A tyrosine on a loop near the start of the chain marks one edge of this binding site, which continues across helices bearing both charged and nonpolar side chains. The target is a bacterial four helix bundle protein, and the binder is a three-helix minibinder of 75 residues. All structures and outcomes here come from structure prediction, so effects on binding are plausible estimates and not measurements.

Target sequence: MSAQRNAPDHTRPYDLKARTKQFALRTIRLVEALPKTNTGGVIGRQLLRAGTSVGANCRAAHRGRSRAEFLAKMGIVEEELDECLYWMELLVETGAVAKERLHPLLKEADELTAIVVTCIKRTKANKG

Starting binder: GVKFTEEQERYVRRQLAAVYSVVFFAPHLGENNAQDILEAFQGDLKKVLNEDQLAVVRAQMQELIEQAKKDVAAQ

Each round alters the parent sequence, meaning the best design so far, and is compared with it.

What happens when binder leucine 64, which rests against the target's Tyr14 from helix 3, is changed to tyrosine?

The design ranks about the same, and leucine stays. The new ring also lies against Tyr14, apparently adding little to what leucine supplies.

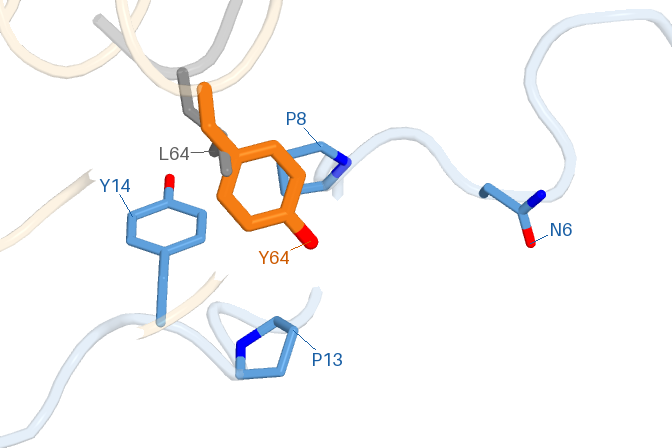
Leucine 64 to tyrosine near target Pro13 and Tyr14, with the old side chain gray, the new one orange and target residues blue. These views use one predicted model apiece and draw its polar contacts as dashes; the description keeps to bonds found in a majority of the models.

What about aspartate 44 to threonine in helix 2, where the aspartate forms salt bridges with target Lys121 and Arg122?

It ranks far worse and is dropped. The binder can no longer be placed reliably on the target. A neutral threonine cannot form salt bridges, which suggests that the negative charge anchors this helix.

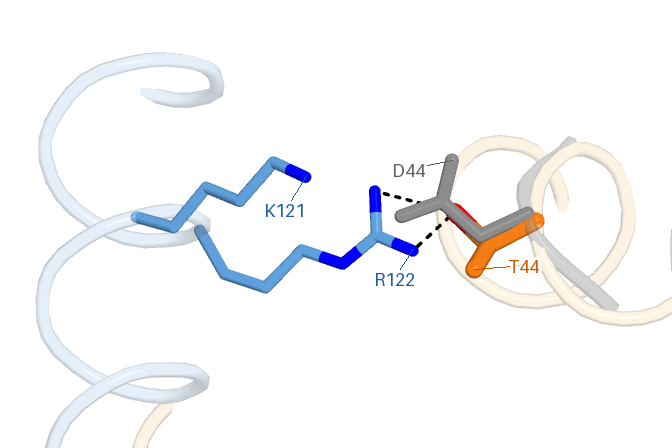
Aspartate 44 to threonine, beside target Lys121 and Arg122.

Binder Phe24 in helix 1 touches target His62, while Ala40 in helix 2 touches target Arg122 and hydrogen bonds to it through the backbone. How do phenylalanine 24 to valine and alanine 40 to glutamate fare together?

The ranking hardly moves, so neither is kept. Val24 only grazes His62, and Glu40 retains the backbone hydrogen bond. That bond needs no particular side chain, which may explain the tolerance at position 40.

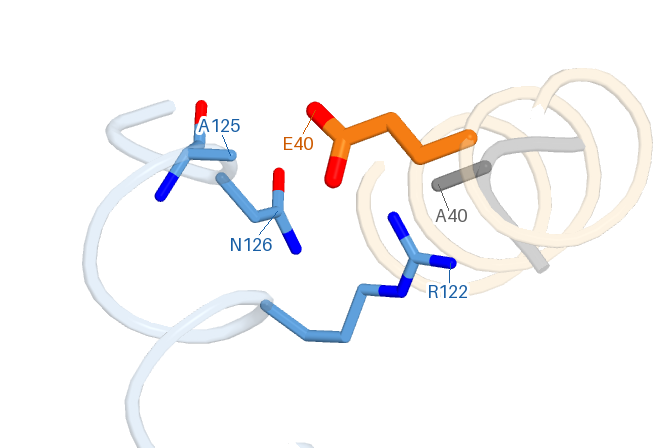
Alanine 40 to glutamate, with target Arg122, Ala125 and Asn126.

What if alanine 17 to leucine, at a helix 1 position touching target Tyr14 and Ile115, accompanies phenylalanine 24 to glutamine beside target His62?

This pair ranks worse and is discarded. Leu17 meets the same partners, but the binder shifts, Gln24 only brushes target Asp15, and binder Arg14 loses its salt bridge to target Glu111. Leucine may be too bulky here, though the two changes are not tested separately.

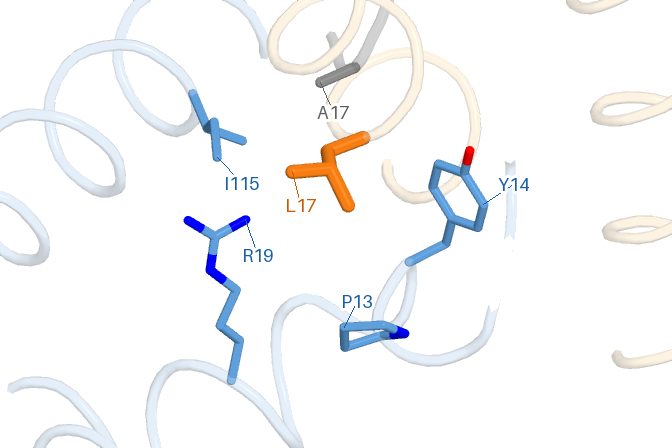
Alanine 17 to leucine, among target Pro13, Tyr14, Arg19 and Ile115.

Binder Leu16 in helix 1 also leans on target Tyr14. What does leucine 16 to arginine do?

The design ranks far better and becomes the parent sequence. Arg16 scarcely reaches Tyr14, so direct contacts do not explain the gain. Possibly a side chain with a polar end suits this edge of the interface better than a wholly nonpolar one.

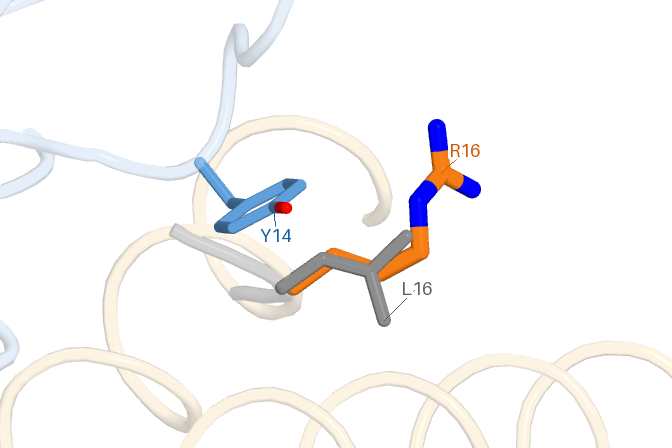
Leucine 16 to arginine, next to target Tyr14.

In helix 1, Ala17 sits against target Tyr14 and Ile115, and Phe25 against target Arg67 and Phe70. What comes of alanine 17 to glycine with phenylalanine 25 to isoleucine?

Together they rank better, and both are carried forward. Gly17 makes only faint contact, while Ile25 rests on target His62 and Phe70. Binder Ala18 and Val22 now reach target Cys119 and Arg122, respectively, although Asp44 loses its bridge to target Lys121. Smaller side chains may let the helix settle closer, but neither change can be credited alone.

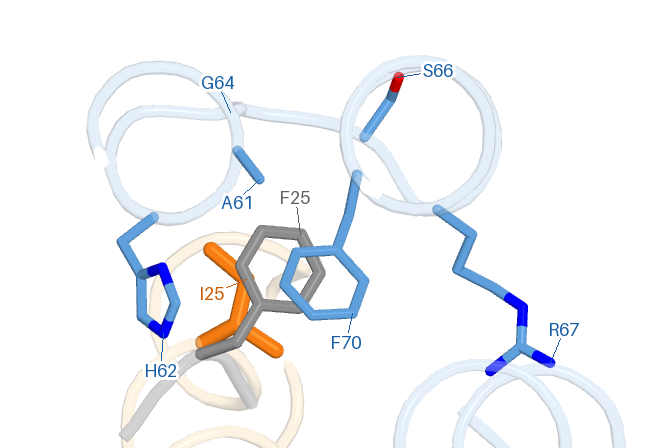
Phenylalanine 25 to isoleucine, near target His62, Arg67 and Phe70.

How does the design respond to proline 27 to valine, at a helix 1 position with no lasting target contact?

It ranks better, and Val27 joins the parent sequence. Valine has no steady partner either, but binder Arg14, Phe24 and His28 gain contacts with target Glu111, Lys17 and Arg63, respectively. Proline cannot donate a helical backbone hydrogen bond, so replacing it probably helps the helix present its other side chains.

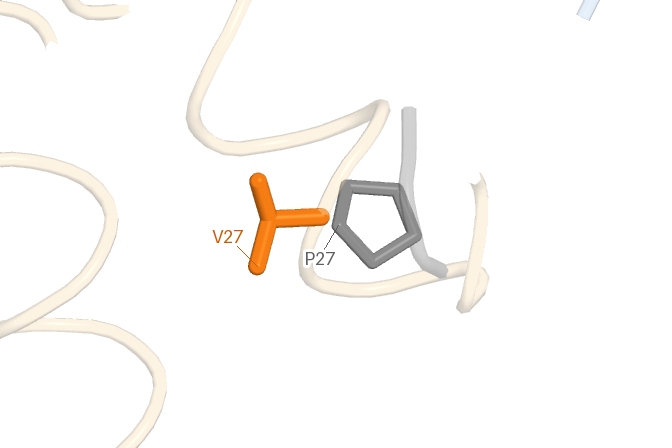
Proline 27 to valine, with no target residue close enough to draw.

Next door, His28 touches target Arg63 and hydrogen bonds to the backbone of target Gly64. What is the effect of histidine 28 to glutamate?

The two designs rank about level, and histidine remains. Glu28 merely skims target His62, and binder Phe24 loses touch with target Lys17. The histidine's contacts therefore seem dispensable.

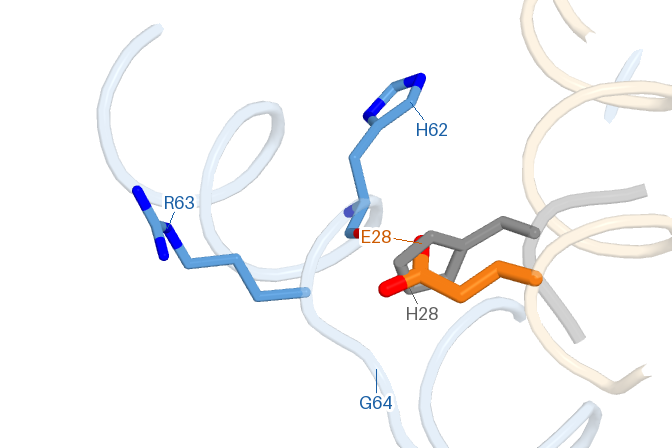
Histidine 28 to glutamate, with target His62, Arg63 and Gly64.

Back in helix 3, where Leu64 still lies against target Tyr14, what does leucine 64 to phenylalanine bring?

The round ends roughly in a tie, leaving leucine in place. Phe64 touches Tyr14 much as tyrosine does, so this contact appears to accept several large side chains.

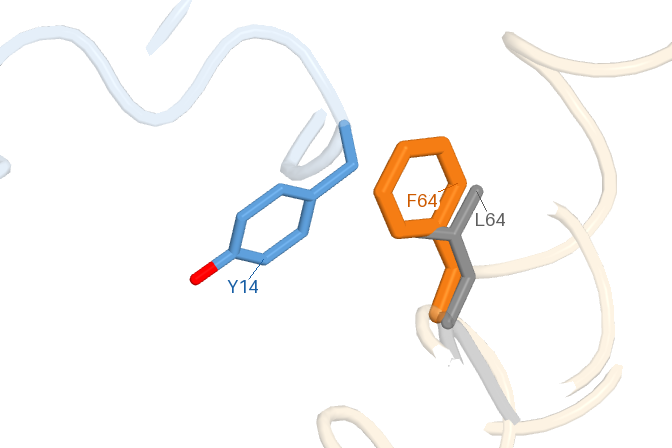
Leucine 64 to phenylalanine, beside target Tyr14.

In helix 1, Ser21 touches and hydrogen bonds to target His62, and Ile25 meets target His62 and Phe70. What follows from serine 21 to histidine plus isoleucine 25 to phenylalanine?

The result ranks worse and is set aside. His21 keeps a bond to His62 and adds bonds to the backbone of target Tyr14 and Leu16, while Phe25 spreads onto target Gly64 and Ser66. However, binder Tyr20, Phe24 and His28 lose contacts. The added bulk may disturb these neighbors at a cost that new hydrogen bonds do not repay.

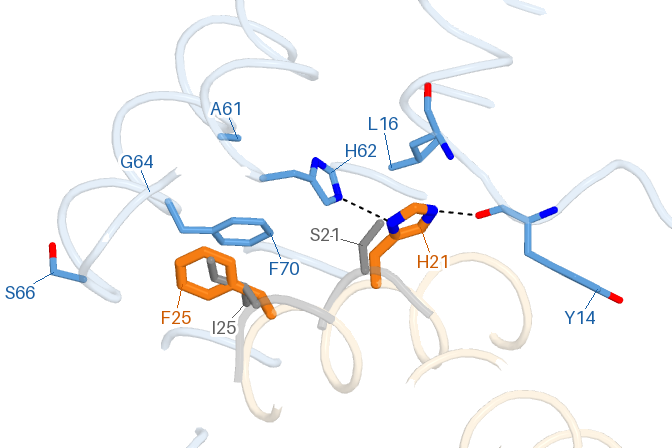
Serine 21 to histidine and isoleucine 25 to phenylalanine, near target Tyr14, Leu16, His62 and Phe70.

What happens with arginine 13 to lysine, where the helix 1 arginine forms a salt bridge with target Glu111?

The ranking is essentially unchanged, and arginine stays. Lys13 finds no steady partner, and binder Arg14 also loses its bridge to Glu111. These charge pairs may contribute little, as is common where water competes for them.

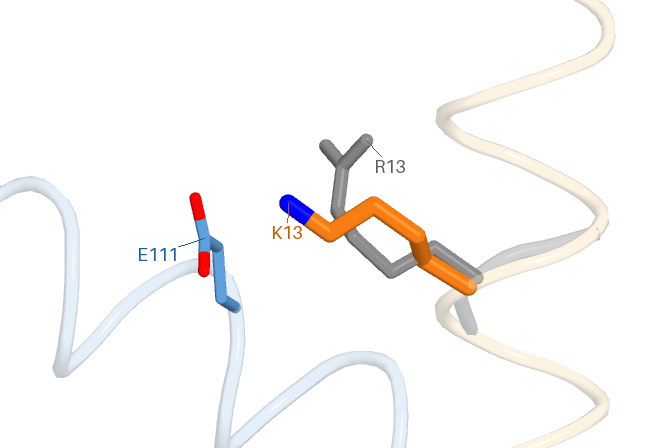
Arginine 13 to lysine, with target Glu111.

Binder Phe24 lies on target Lys17 and His62, and Ile25 on target His62 and Phe70. How does phenylalanine 24 to tyrosine combine with isoleucine 25 to phenylalanine?

The combination ranks on a par with the parent sequence and is not adopted. Tyr24 keeps the same partners, and Phe25 again extends to target Gly64 and Ser66. Since phenylalanine is tolerated here, His21 becomes the likelier cause of the setback in the earlier pairing.

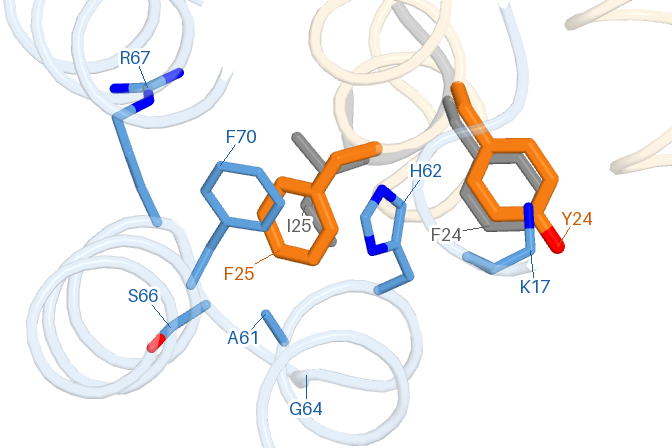
Phenylalanine 24 to tyrosine and isoleucine 25 to phenylalanine, near target Lys17, His62 and Phe70.

What about reversing a charge with glutamate 9 to arginine, early in helix 1, where the glutamate has no regular target contact?

It ranks about the same and is not kept. Arg9 likewise has no regular partner, which probably explains the indifference. Binder Arg13 loses its bridge to target Glu111 without evident cost.

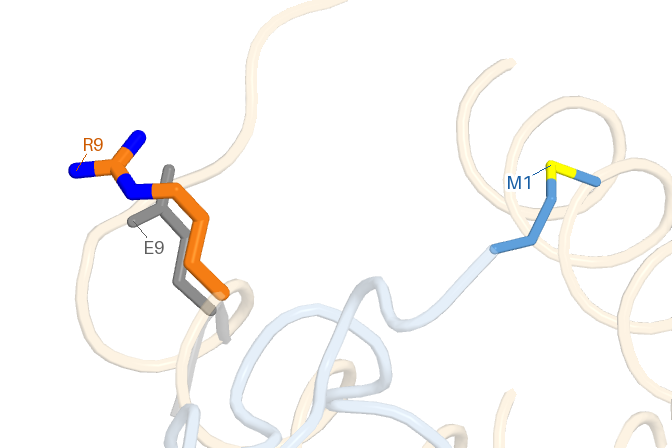
Glutamate 9 to arginine, with target Met1.

And arginine 13 to glutamate, which reverses a charge paired with target Glu111?

Again the ranking holds steady, and the parent sequence stands. Glu13 makes no lasting contact with the target. That even the opposite charge is accepted strengthens the inference that this salt bridge is optional.

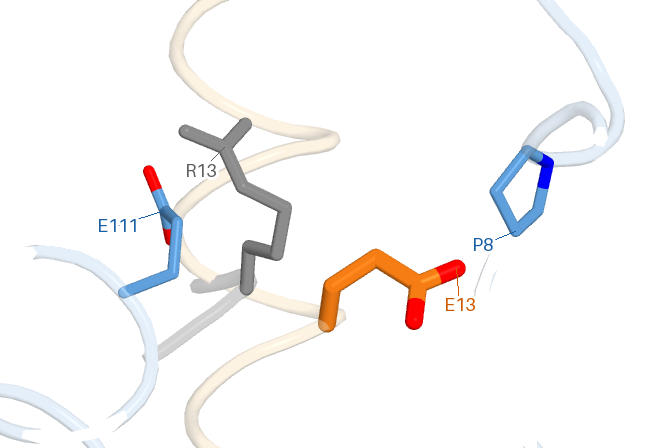
Arginine 13 to glutamate, near target Pro8 and Glu111.

Gln15 in helix 1 just brushes target Thr118, while Asn33 in the following loop hydrogen bonds to target Asn126 and touches Gly128. What do glutamine 15 to arginine and asparagine 33 to tyrosine produce?

The design ranks far worse and is rejected. No dependable bound arrangement emerges, so new contacts cannot be read. Tyrosine may not fit where the small amide bonds, but the arginine could also be responsible.

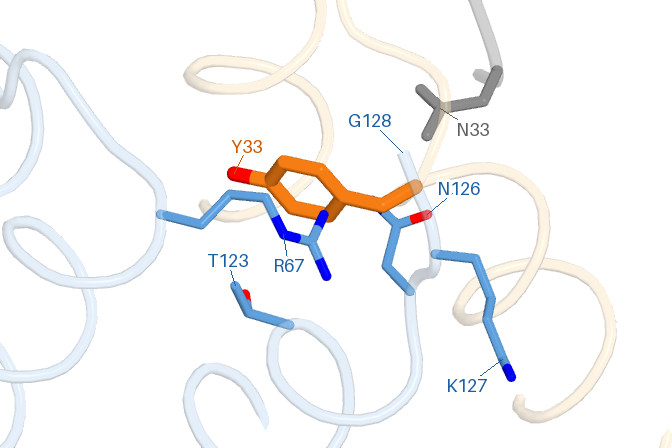
Asparagine 33 to tyrosine, overlaid on the parent's pose near target Arg67, Asn126 and Gly128.

What if asparagine 33 to serine, at that same contact with target Asn126 and Gly128, is paired with aspartate 44 to arginine, at the salt bridge to target Arg122?

This also ranks far worse, and neither change survives. The binder's placement is again uncertain. Arg44 would face another positive charge, and the threonine round suggests that losing the aspartate is damaging enough, so the serine's role remains unknown.

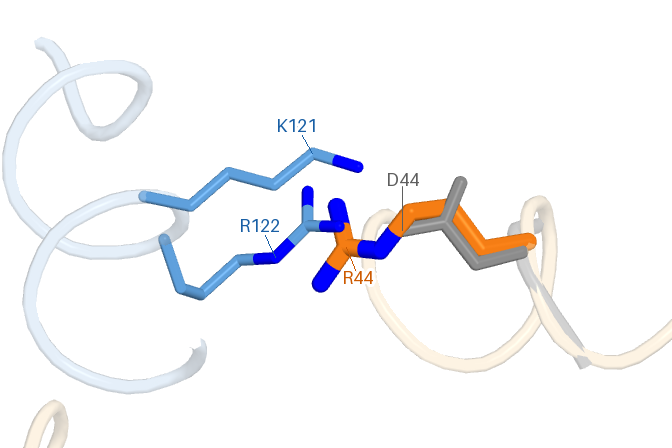
Aspartate 44 to arginine, overlaid on the parent's pose beside target Lys121 and Arg122.

Binder Arg16 by now has no steady target contact. How does arginine 16 to tyrosine fare?

It ranks about equal, so arginine is retained. Tyr16 hydrogen bonds to the backbone of target Pro8 and lies against Pro8, Asp9 and His10, while the binder loses contacts with target Glu111 and Cys119. Gains and losses may cancel, and a positive charge seems unnecessary here.

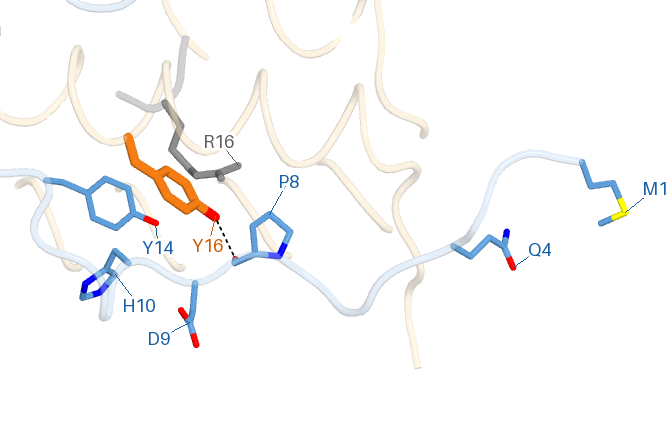
Arginine 16 to tyrosine, near target Pro8, Asp9, His10 and Tyr14.

Which design ranks best overall?

It carries leucine 16 to arginine, alanine 17 to glycine, phenylalanine 25 to isoleucine and proline 27 to valine. It ranks far better than the start, and its interface is predicted with confidence.

Its sequence: GVKFTEEQERYVRRQRGAVYSVVFIAVHLGENNAQDILEAFQGDLKKVLNEDQLAVVRAQMQELIEQAKKDVAAQ

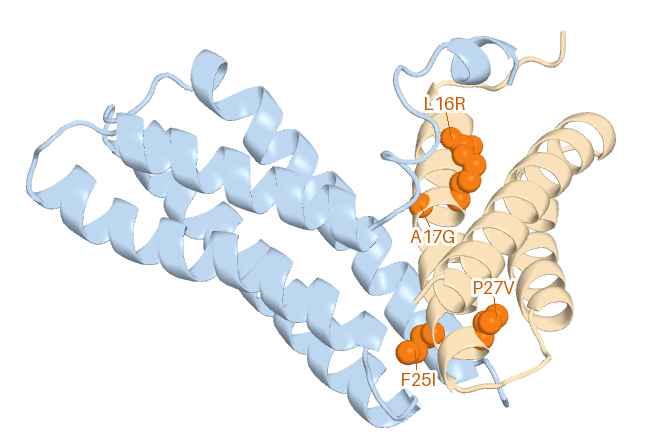
The whole final complex, with the target pale blue, the binder pale orange and side chains that differ from the start as orange spheres.

So what does this target want from a binder?

The predictions favor aspartate at binder position 44, paired with target Arg122, which binder Val22, Ala40 and Phe41 also touch. They favor keeping Asn33 by target Asn126, though it is never changed alone. Along helix 1, they lean toward small residues at 17 and 21, with Ser21 bonding to target His62, and a nonpolar isoleucine or phenylalanine at 25 against target Phe70. At 64, leucine or an aromatic ring serves against target Tyr14.

Positions with little direct contact matter too: the predictions prefer arginine to leucine at 16, with tyrosine a comparable alternative, and valine to proline at 27. Binder positions 9, 13, 28 and 40 tolerate the replacements tried. The clearest thing to avoid is losing the negative charge at 44. Extra bulk at 17, 21 or 33 also looks unfavorable, although that evidence comes only from paired changes.